Student: The target is the Fe2+ transport system protein FeoA from Actinomycetes: MTRNLSDCDPGDACTLRRVLGPRPQARRLLELGLVPGTALRVVARGATGGLLVAAGTARVAVDATVARLLVVDAPAAA
The starting nanobody, numbered sequentially along its chain, is: QVQLQESGGGLVQAGGSLRLSCAASGNILSIYSNGWYRQAPGKEREFVAAIGALDYTEYADSVKGRFTISRDNAKNTVYLQMNSLKPEDTAVYYCASRGRRYWGQGTQVTVSS

Predicted starting complex, target first:
């Protein structure tokens, strides 16, 4: 099923599949290490819908608009 | 809180068409991904179709080319247009939002041969 990062709750694990939206935004995310195939864990959700995600040893803050543009896969068998 | 209500199910002959609707009680369909699942008797609930940001869509292989998911944000409603229906499509169809966190009650679709 198509999911985006906004669907996820703290504690969820997922894999980044695709970055939608404008190319400059997608390039910035790639530079932060958010590339297709990256394993993510949602650490926290802010009041405005933004997310703090763990990507390996890094934590990346993703605002609500960007979170909707990150297509993710749920963990297998989960 | 959030409520999803399916409608449009019924009995139809093979080769026929139905359009399912899923109305949401909150203005959530532009924020979250939305989708349709179905469950036939004696089987596990299975994915049918999903729609996300920028109308990004995904379909189960078994329904590609026959089913179309769409969204009307002004009416806060998601649709599933089902064409060329087969007896194998017989199931209870469930609307889901926020991935699989919010579910409707389901609507029965029965396809007779």
């Amino acid at each position: 099923m198509t999911r985006n990062l906004s669907d996820c709750d703290p504690g969820d694990a997922c894999t980044l599949r695709r970055v939608l939206g404008p190319r400059p935004q997608a390039r910035r995310l790639l530079e932060l290490g958010l590339v297709p195939g990256t394993a993510l864990r949602v650490v926290a959700r802010g009041a405005t819908g933004g997310l703090l995600v763990a990507a390996g040893t890094a934590r990346v803050a993703v605002d609500a608009t960007v979170a909707r543009l990150l297509v993710v896969d749920a963990p297998a068998a989960a | 809180q959030v409520q999803l209500q399916e409608s449009g199910g019924g009995l139809v002959q093979a080769g026929g068409s139905l359009r399912l609707s899923c109305a949401a009680s909150g203005n959530i369909l532009s924020i979250y991904s939305n989708g349709w699942y179905r469950q036939a008797p004696g089987k596990e609930r299975e994915f049918v179709a999903a729609i996300g940001a920028l109308d990004y869509t995904e379909y189960a292989d078994s329904v590609k080319g026959r089913f179309t998911i769409s969204r009307d944000n002004a009416k806060n409603t998601v649709y599933l247009q089902m064409n060329s229906l087969k007896p194998e499509d017989t199931a209870v169809y469930y609307c889901a939002s926020r991935g699989r966190r919010y579910w409707g009650q389901g609507t029965q679709v029965t396809v007779s041969s």

Tutor: Every structure and binding outcome here is a computed prediction, not a measurement.

Student: The first round is L54F, in CDR2, where the binder's leucine rests against the target's L69. Is the binder predicted to hold on more firmly?

Tutor: No, far less firmly, and no reliable pose emerges. A rigid aromatic ring may be hard to accommodate here. The starting design remains our template, the best so far.

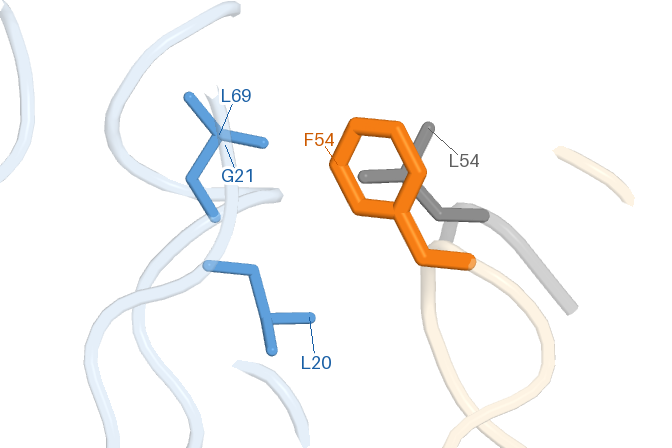
L54F near the target's L20, G21 and L69, with the old side chain gray, the new one orange and target residues blue. Only one of the repeated predictions is pictured each time, with dashes for its possible hydrogen bonds; the text follows the consensus of the predictions, so the two can differ.

Student: In CDR3, R101 forms a salt bridge with the target's D9. Would R101K change the predicted binding?

Tutor: No, essentially not. Lysine keeps that bridge, adds one to D12 and hydrogen bonds to the D7 backbone. The extra contacts bring no clear gain, so the template keeps arginine.

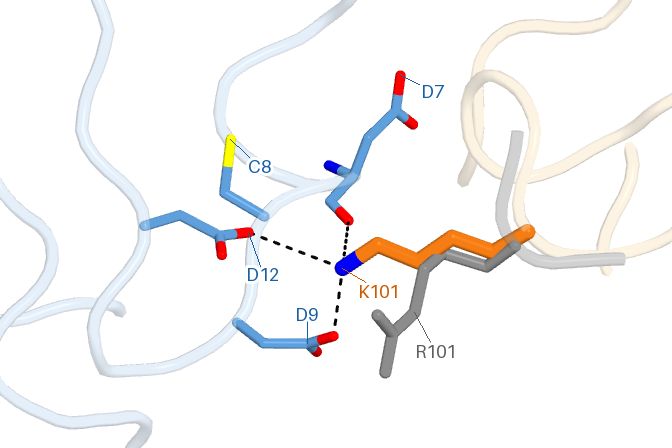
R101K beside the target's D7, D9 and D12.

Student: S30, in CDR1, only grazes the target's R68. If I introduce S30D, does predicted binding go down?

Tutor: Yes, sharply, leaving no trustworthy pose. An acid near an arginine sounds attractive, and the old contact doesn't explain the loss. Perhaps the charge disturbs the loop or comes too near the target's D7.

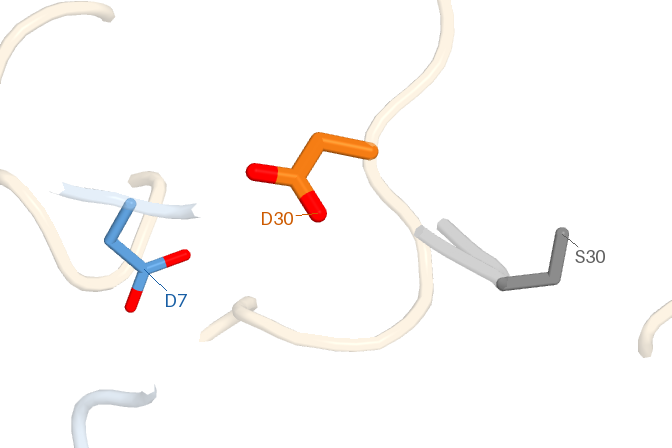
S30D laid onto the earlier design's pose, with the target's D7.

Student: Suppose S30D and R101K come together, replacing the serine by R68 and the arginine paired with D9. Is the modelled grip firmer?

Tutor: No, much weaker, and the binder's placement is uncertain. Since S30D does this alone and R101K alone is neutral, the aspartate is the likely cause.

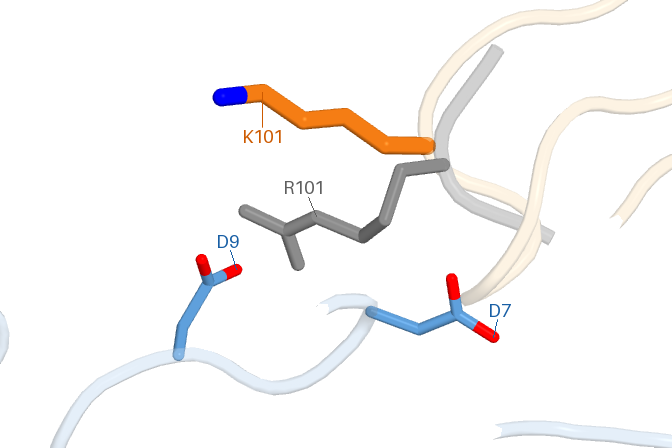
R101K in the double mutant, laid onto the earlier design's pose near the target's D7 and D9.

Student: In CDR2, G52 just brushes the target's T2, while Y56 lies against T2, R18, L20 and V71. Would G52V with Y56M alter predicted binding?

Tutor: Yes, it is stronger, and this becomes the template. V52 packs against T2, R3 and V71, while M56 retains R18 and V71. The binder's I31 gains backbone hydrogen bonds to N4 and S6, and its A53 to N4, although A50 loses T2, A53 loses R68 and E58 loses its bond to the T2 backbone. The loops may sit better along the target's N-terminal strand, but neither mutation can be credited alone.

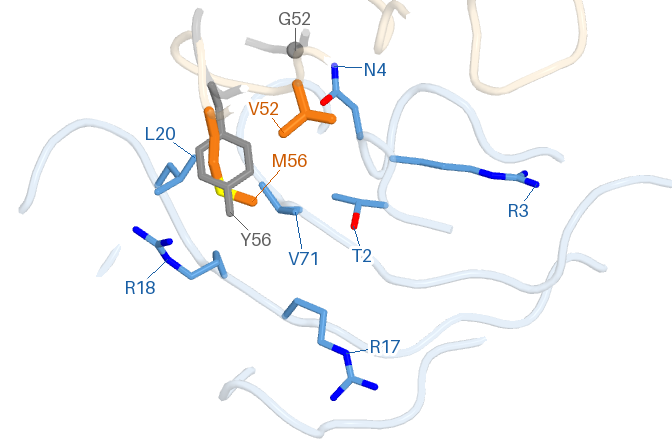
G52V and Y56M among the target's T2, R3, R18 and V71.

Student: CDR1's S33 touches the target's R3 and hydrogen bonds to D7 through both backbone and side chain. Does S33H lower predicted binding?

Tutor: Yes, greatly, and no dependable pose remains. Histidine is probably too large to reproduce the close fit of a serine hydroxyl against D7.

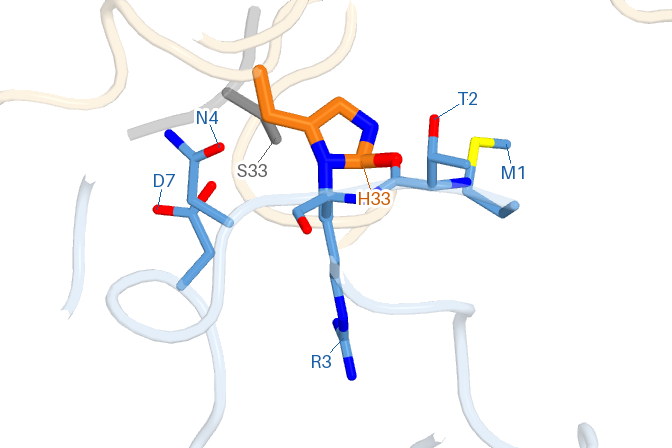
S33H near the target's R3, N4 and D7.

Student: A53, in CDR2, makes a backbone hydrogen bond to the target's N4. With A53L, would we expect a tighter hold?

Tutor: No, a far looser one, with no settled pose. Leucine has the same backbone, so I suspect its bulk keeps the loop from approaching N4.

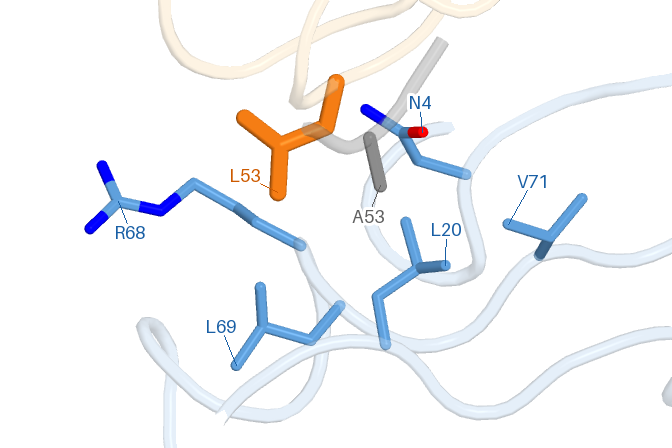
A53L near the target's N4, R68 and L69.

Student: V52 sits against the target's T2, R3 and V71, and CDR2's E58 hydrogen bonds to T2. Would V52D plus E58Q make a predicted difference?

Tutor: Yes, binding is much weaker and the pose unresolved. Burying an acid against V71 could be costly, but this pair cannot separate that from the effect of glutamine.

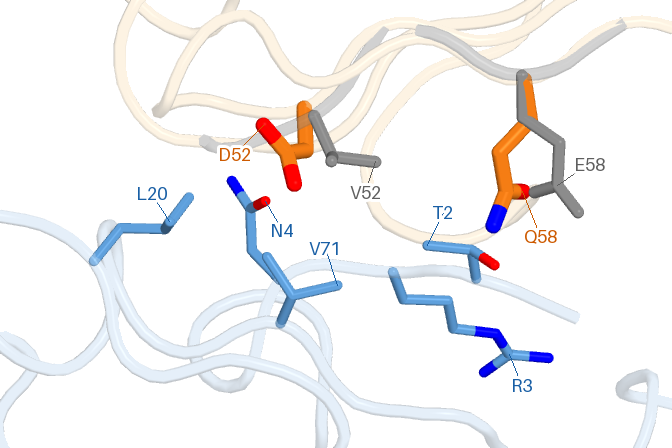
V52D and E58Q laid onto the earlier design's pose, near the target's T2, R3 and V71.

Student: In the present template, R101 bridges to the target's D9 and D12 and lies near the like-charged R3. If I introduce R101K now, does computed binding fall?

Tutor: No, it rises, and lysine joins the template. It keeps both bridges, stays near R3 and adds a hydrogen bond to the D7 backbone, while the binder's Y37 loses contact with M1. The compact ammonium group may suit this acidic patch. The same mutation is neutral in the starting design, so its value seems to depend on the surrounding sequence.

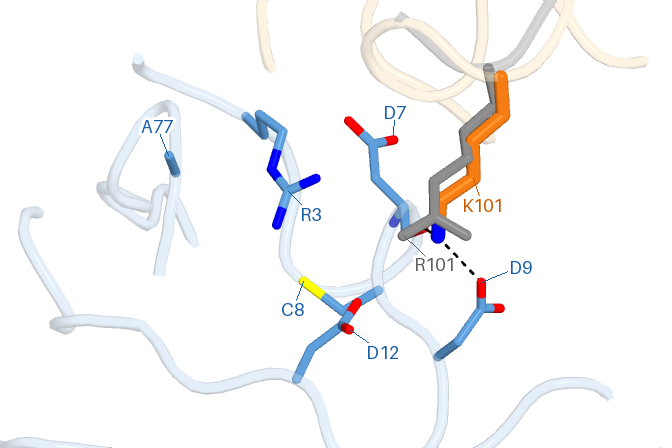
R101K among the target's R3, D7, D9 and D12.

Student: Would K101T, replacing that partner of D7, D9 and D12, give a firmer predicted hold?

Tutor: No, a weaker one. Threonine makes no lasting contact with the target, presumably because it lacks both the reach and the charge to engage those aspartates.

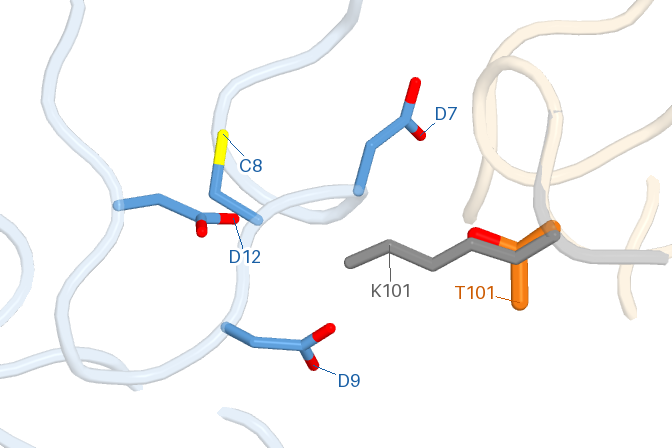
K101T beside the target's D7, D9 and D12.

Student: L54 now leans on the target's L20 and L69. Would L54G shift the modelled binding?

Tutor: Yes, it strengthens, and glycine goes into the template. G54 only skims L20, and A53 loses contact with L69, but E58 gains packing on M1 and regains its bond to the T2 backbone. Less bulk or more backbone freedom may let CDR2 settle against the N-terminal strand.

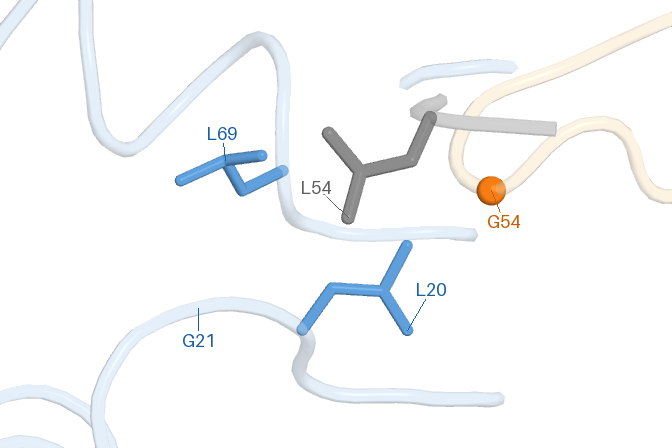
L54G near the target's L20, G21 and L69.

Student: S33 hydrogen bonds to the target's D7, and the A53 backbone to N4. If I combine S33A and A53D, does predicted binding drop?

Tutor: Yes, steeply, with no credible pose. One mutation removes a hydroxyl and the other puts a charge in a seemingly tight spot. Either or both could be responsible.

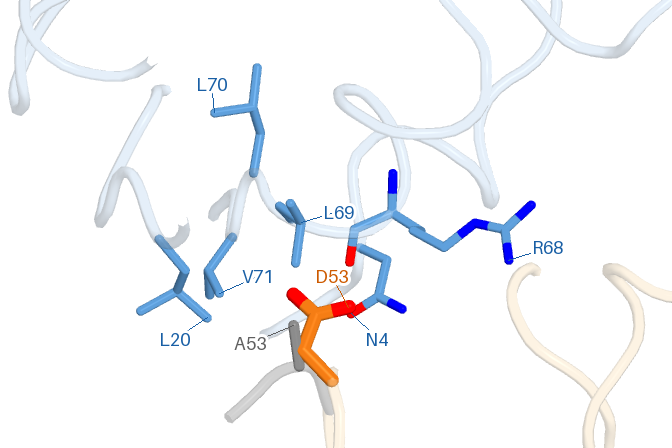
A53D in the double mutant, laid onto the earlier design's pose near the target's N4, R68 and L69.

Student: E58 touches the target's M1 and hydrogen bonds to the backbone and side chain of T2. Is E58V expected to hold more firmly?

Tutor: No, about as firmly as before. Valine packs against T2, A53 regains L69, and K101 loses its bridge to D12. Packing apparently can stand in for the hydrogen bonds here. The template keeps glutamate.

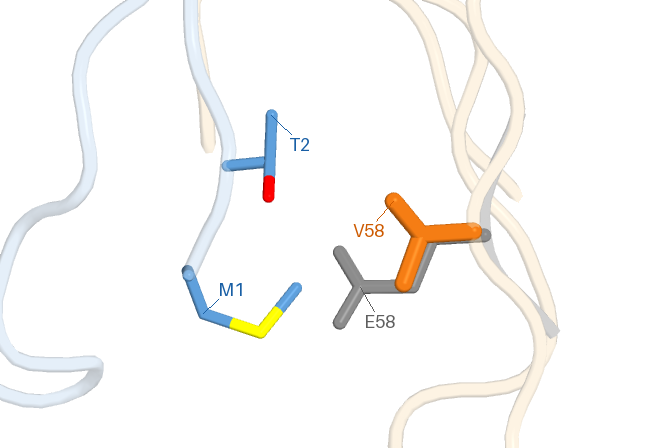
E58V beside the target's M1 and T2.

Student: Would V52A, trimming the valine that contacts the target's T2, R3 and V71, change predicted binding?

Tutor: Yes, it is stronger, so the template takes alanine. A52 keeps T2 and R3 but lets go of V71, and the binder's G99 loses a backbone hydrogen bond to D7. Those losses don't explain a gain, though a methyl group may fit the strand with less strain.

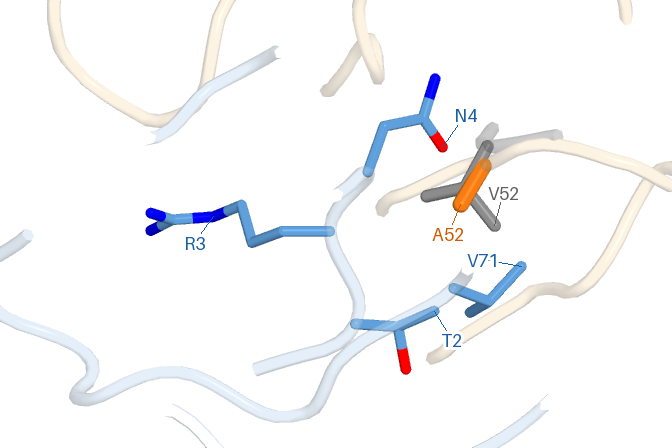
V52A among the target's T2, R3 and V71.

Student: And if I introduce S33G, at the serine that touches the target's R3 and bonds to D7, does computed binding go down?

Tutor: Yes, a long way, and no convincing pose is found. Glycine cannot crowd anything, so the missing hydroxyl or a floppier loop is the likelier cause. Together with histidine, this suggests that serine's size and its bond to D7 both matter.

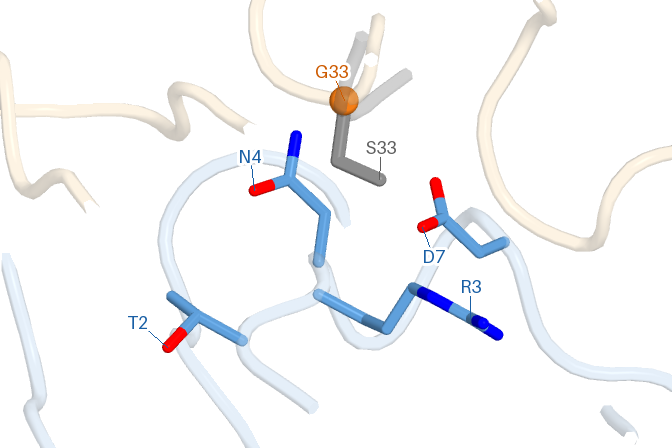
S33G laid onto the earlier design's pose, near the target's R3 and D7.

Student: K101 bonds to the target's D7 backbone and bridges to D9 and D12. Would going back with K101R tighten the predicted hold?

Tutor: No, it loosens greatly. Arginine keeps only D9. The binder's I31 and Y32 lose their contacts with S6, and R98 its bond to the D7 backbone. New contacts from S33 to N4, Y37 to M1 and R100 to A78 evidently don't compensate. In this template, the broader arginine tip seems to unsettle the neighbouring contacts despite its equal charge.

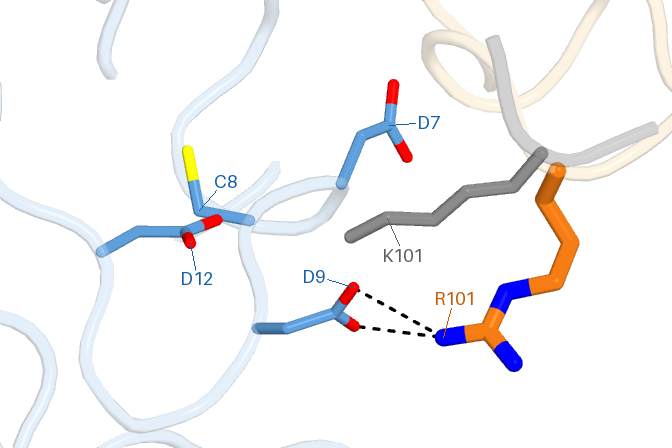
K101R beside the target's D7, D9 and D12.

Student: CDR3's R98 packs against the target's D7, bonds to its backbone and bridges to D9, but lies near the positive R45. Would R98Q affect modelled binding?

Tutor: Yes, it is far weaker, without a reliable pose. Glutamine would remove any repulsion from R45, but the hold on D7 and D9 probably matters much more.

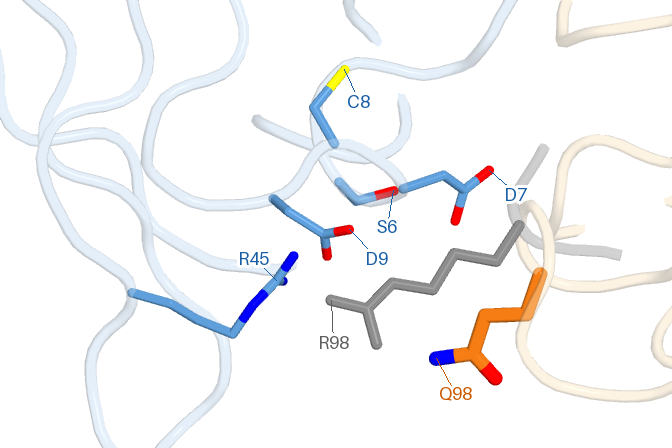
R98Q near the target's D7, D9 and R45.

Student: CDR1's Y32 rests on the target's S6, and R98 engages D7 and D9. If I introduce Y32R with R98Y, does predicted binding decline?

Tutor: Yes, heavily, and the pose is uncertain. Losing R98 could be enough, judging by R98Q, so we can't tell what Y32R does alone.

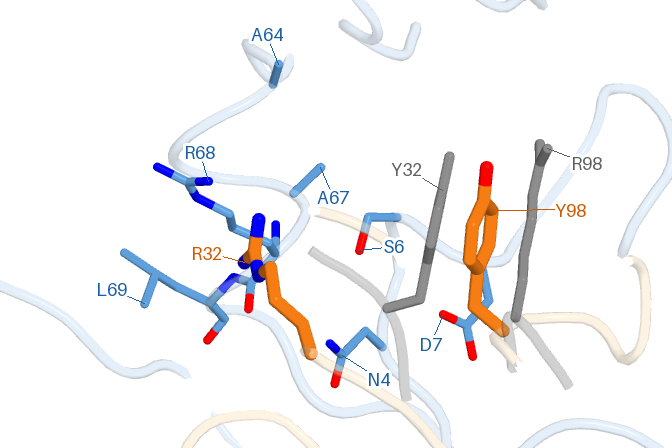
Y32R and R98Y laid onto the earlier design's pose, near the target's S6, D7 and R68.

Student: G54 makes only glancing contact with the target's L20. Would G54Y be predicted to grip more firmly?

Tutor: No, less firmly. Tyrosine packs against L20 and L69 and hydrogen bonds to the L20 backbone. A52 also regains V71, A53 regains L69, and G99 bonds to D7 again. The contacts don't account for the decline, but it fits the results with phenylalanine and leucine: this position seems to prefer little bulk.

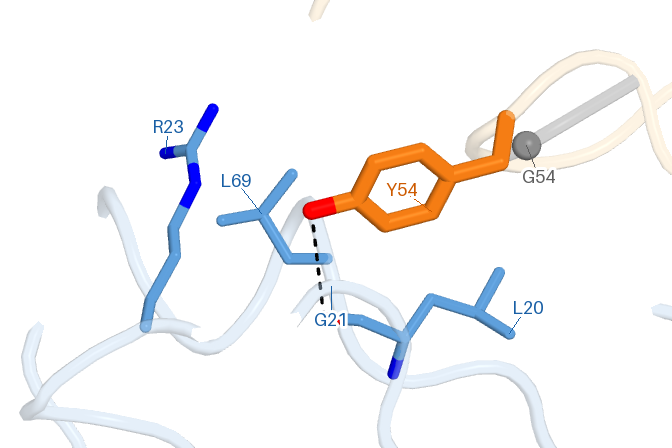
G54Y near the target's L20, R23 and L69.

Student: Which design comes out best overall?

Tutor: The template carrying G52A, L54G, Y56M and R101K relative to the start. It is predicted to bind far better than the starting design, with a confidently modelled interface.
Its sequence is: QVQLQESGGGLVQAGGSLRLSCAASGNILSIYSNGWYRQAPGKEREFVAAIAAGDMTEYADSVKGRFTISRDNAKNTVYLQMNSLKPEDTAVYYCASRGRKYWGQGTQVTVSS

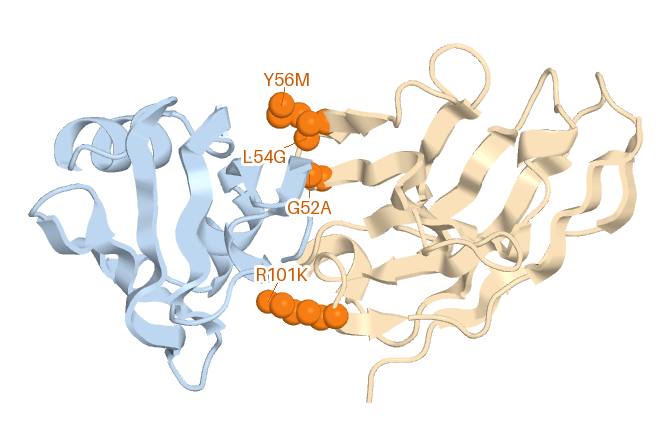
The final complex, with the target pale blue, the binder pale orange and the side chains that differ from the start as orange spheres.

Student: So what does this target want from a binder?

Tutor: The predictions favor a close fit along the target's N-terminal stretch, from M1 to D12. The binder's S33 offers a small hydroxyl to D7, R98 engages D7 and D9, and K101 reaches D7, D9 and D12. Lysine beats arginine at 101 once CDR2 is remodelled. The backbones of I31 and A53 bond to N4, and Y32 rests on S6.

In CDR2 they favor small residues: alanine at 52 against T2 and R3, alanine at 53, and glycine at 54. Methionine at 56 covers R18 and V71, though it is never tested alone. Position 58, beside T2, accepts glutamate or valine.

They disfavor bulk at 53 and 54, aspartate at 30, replacing S33, and removing the positive charge at 98 or 101. Acids at 52 and 53 are suspect, but appear only in paired mutations. Extra contacts around L20 and L69 bring no predicted reward, so the fit along the N-terminal stretch appears to come first.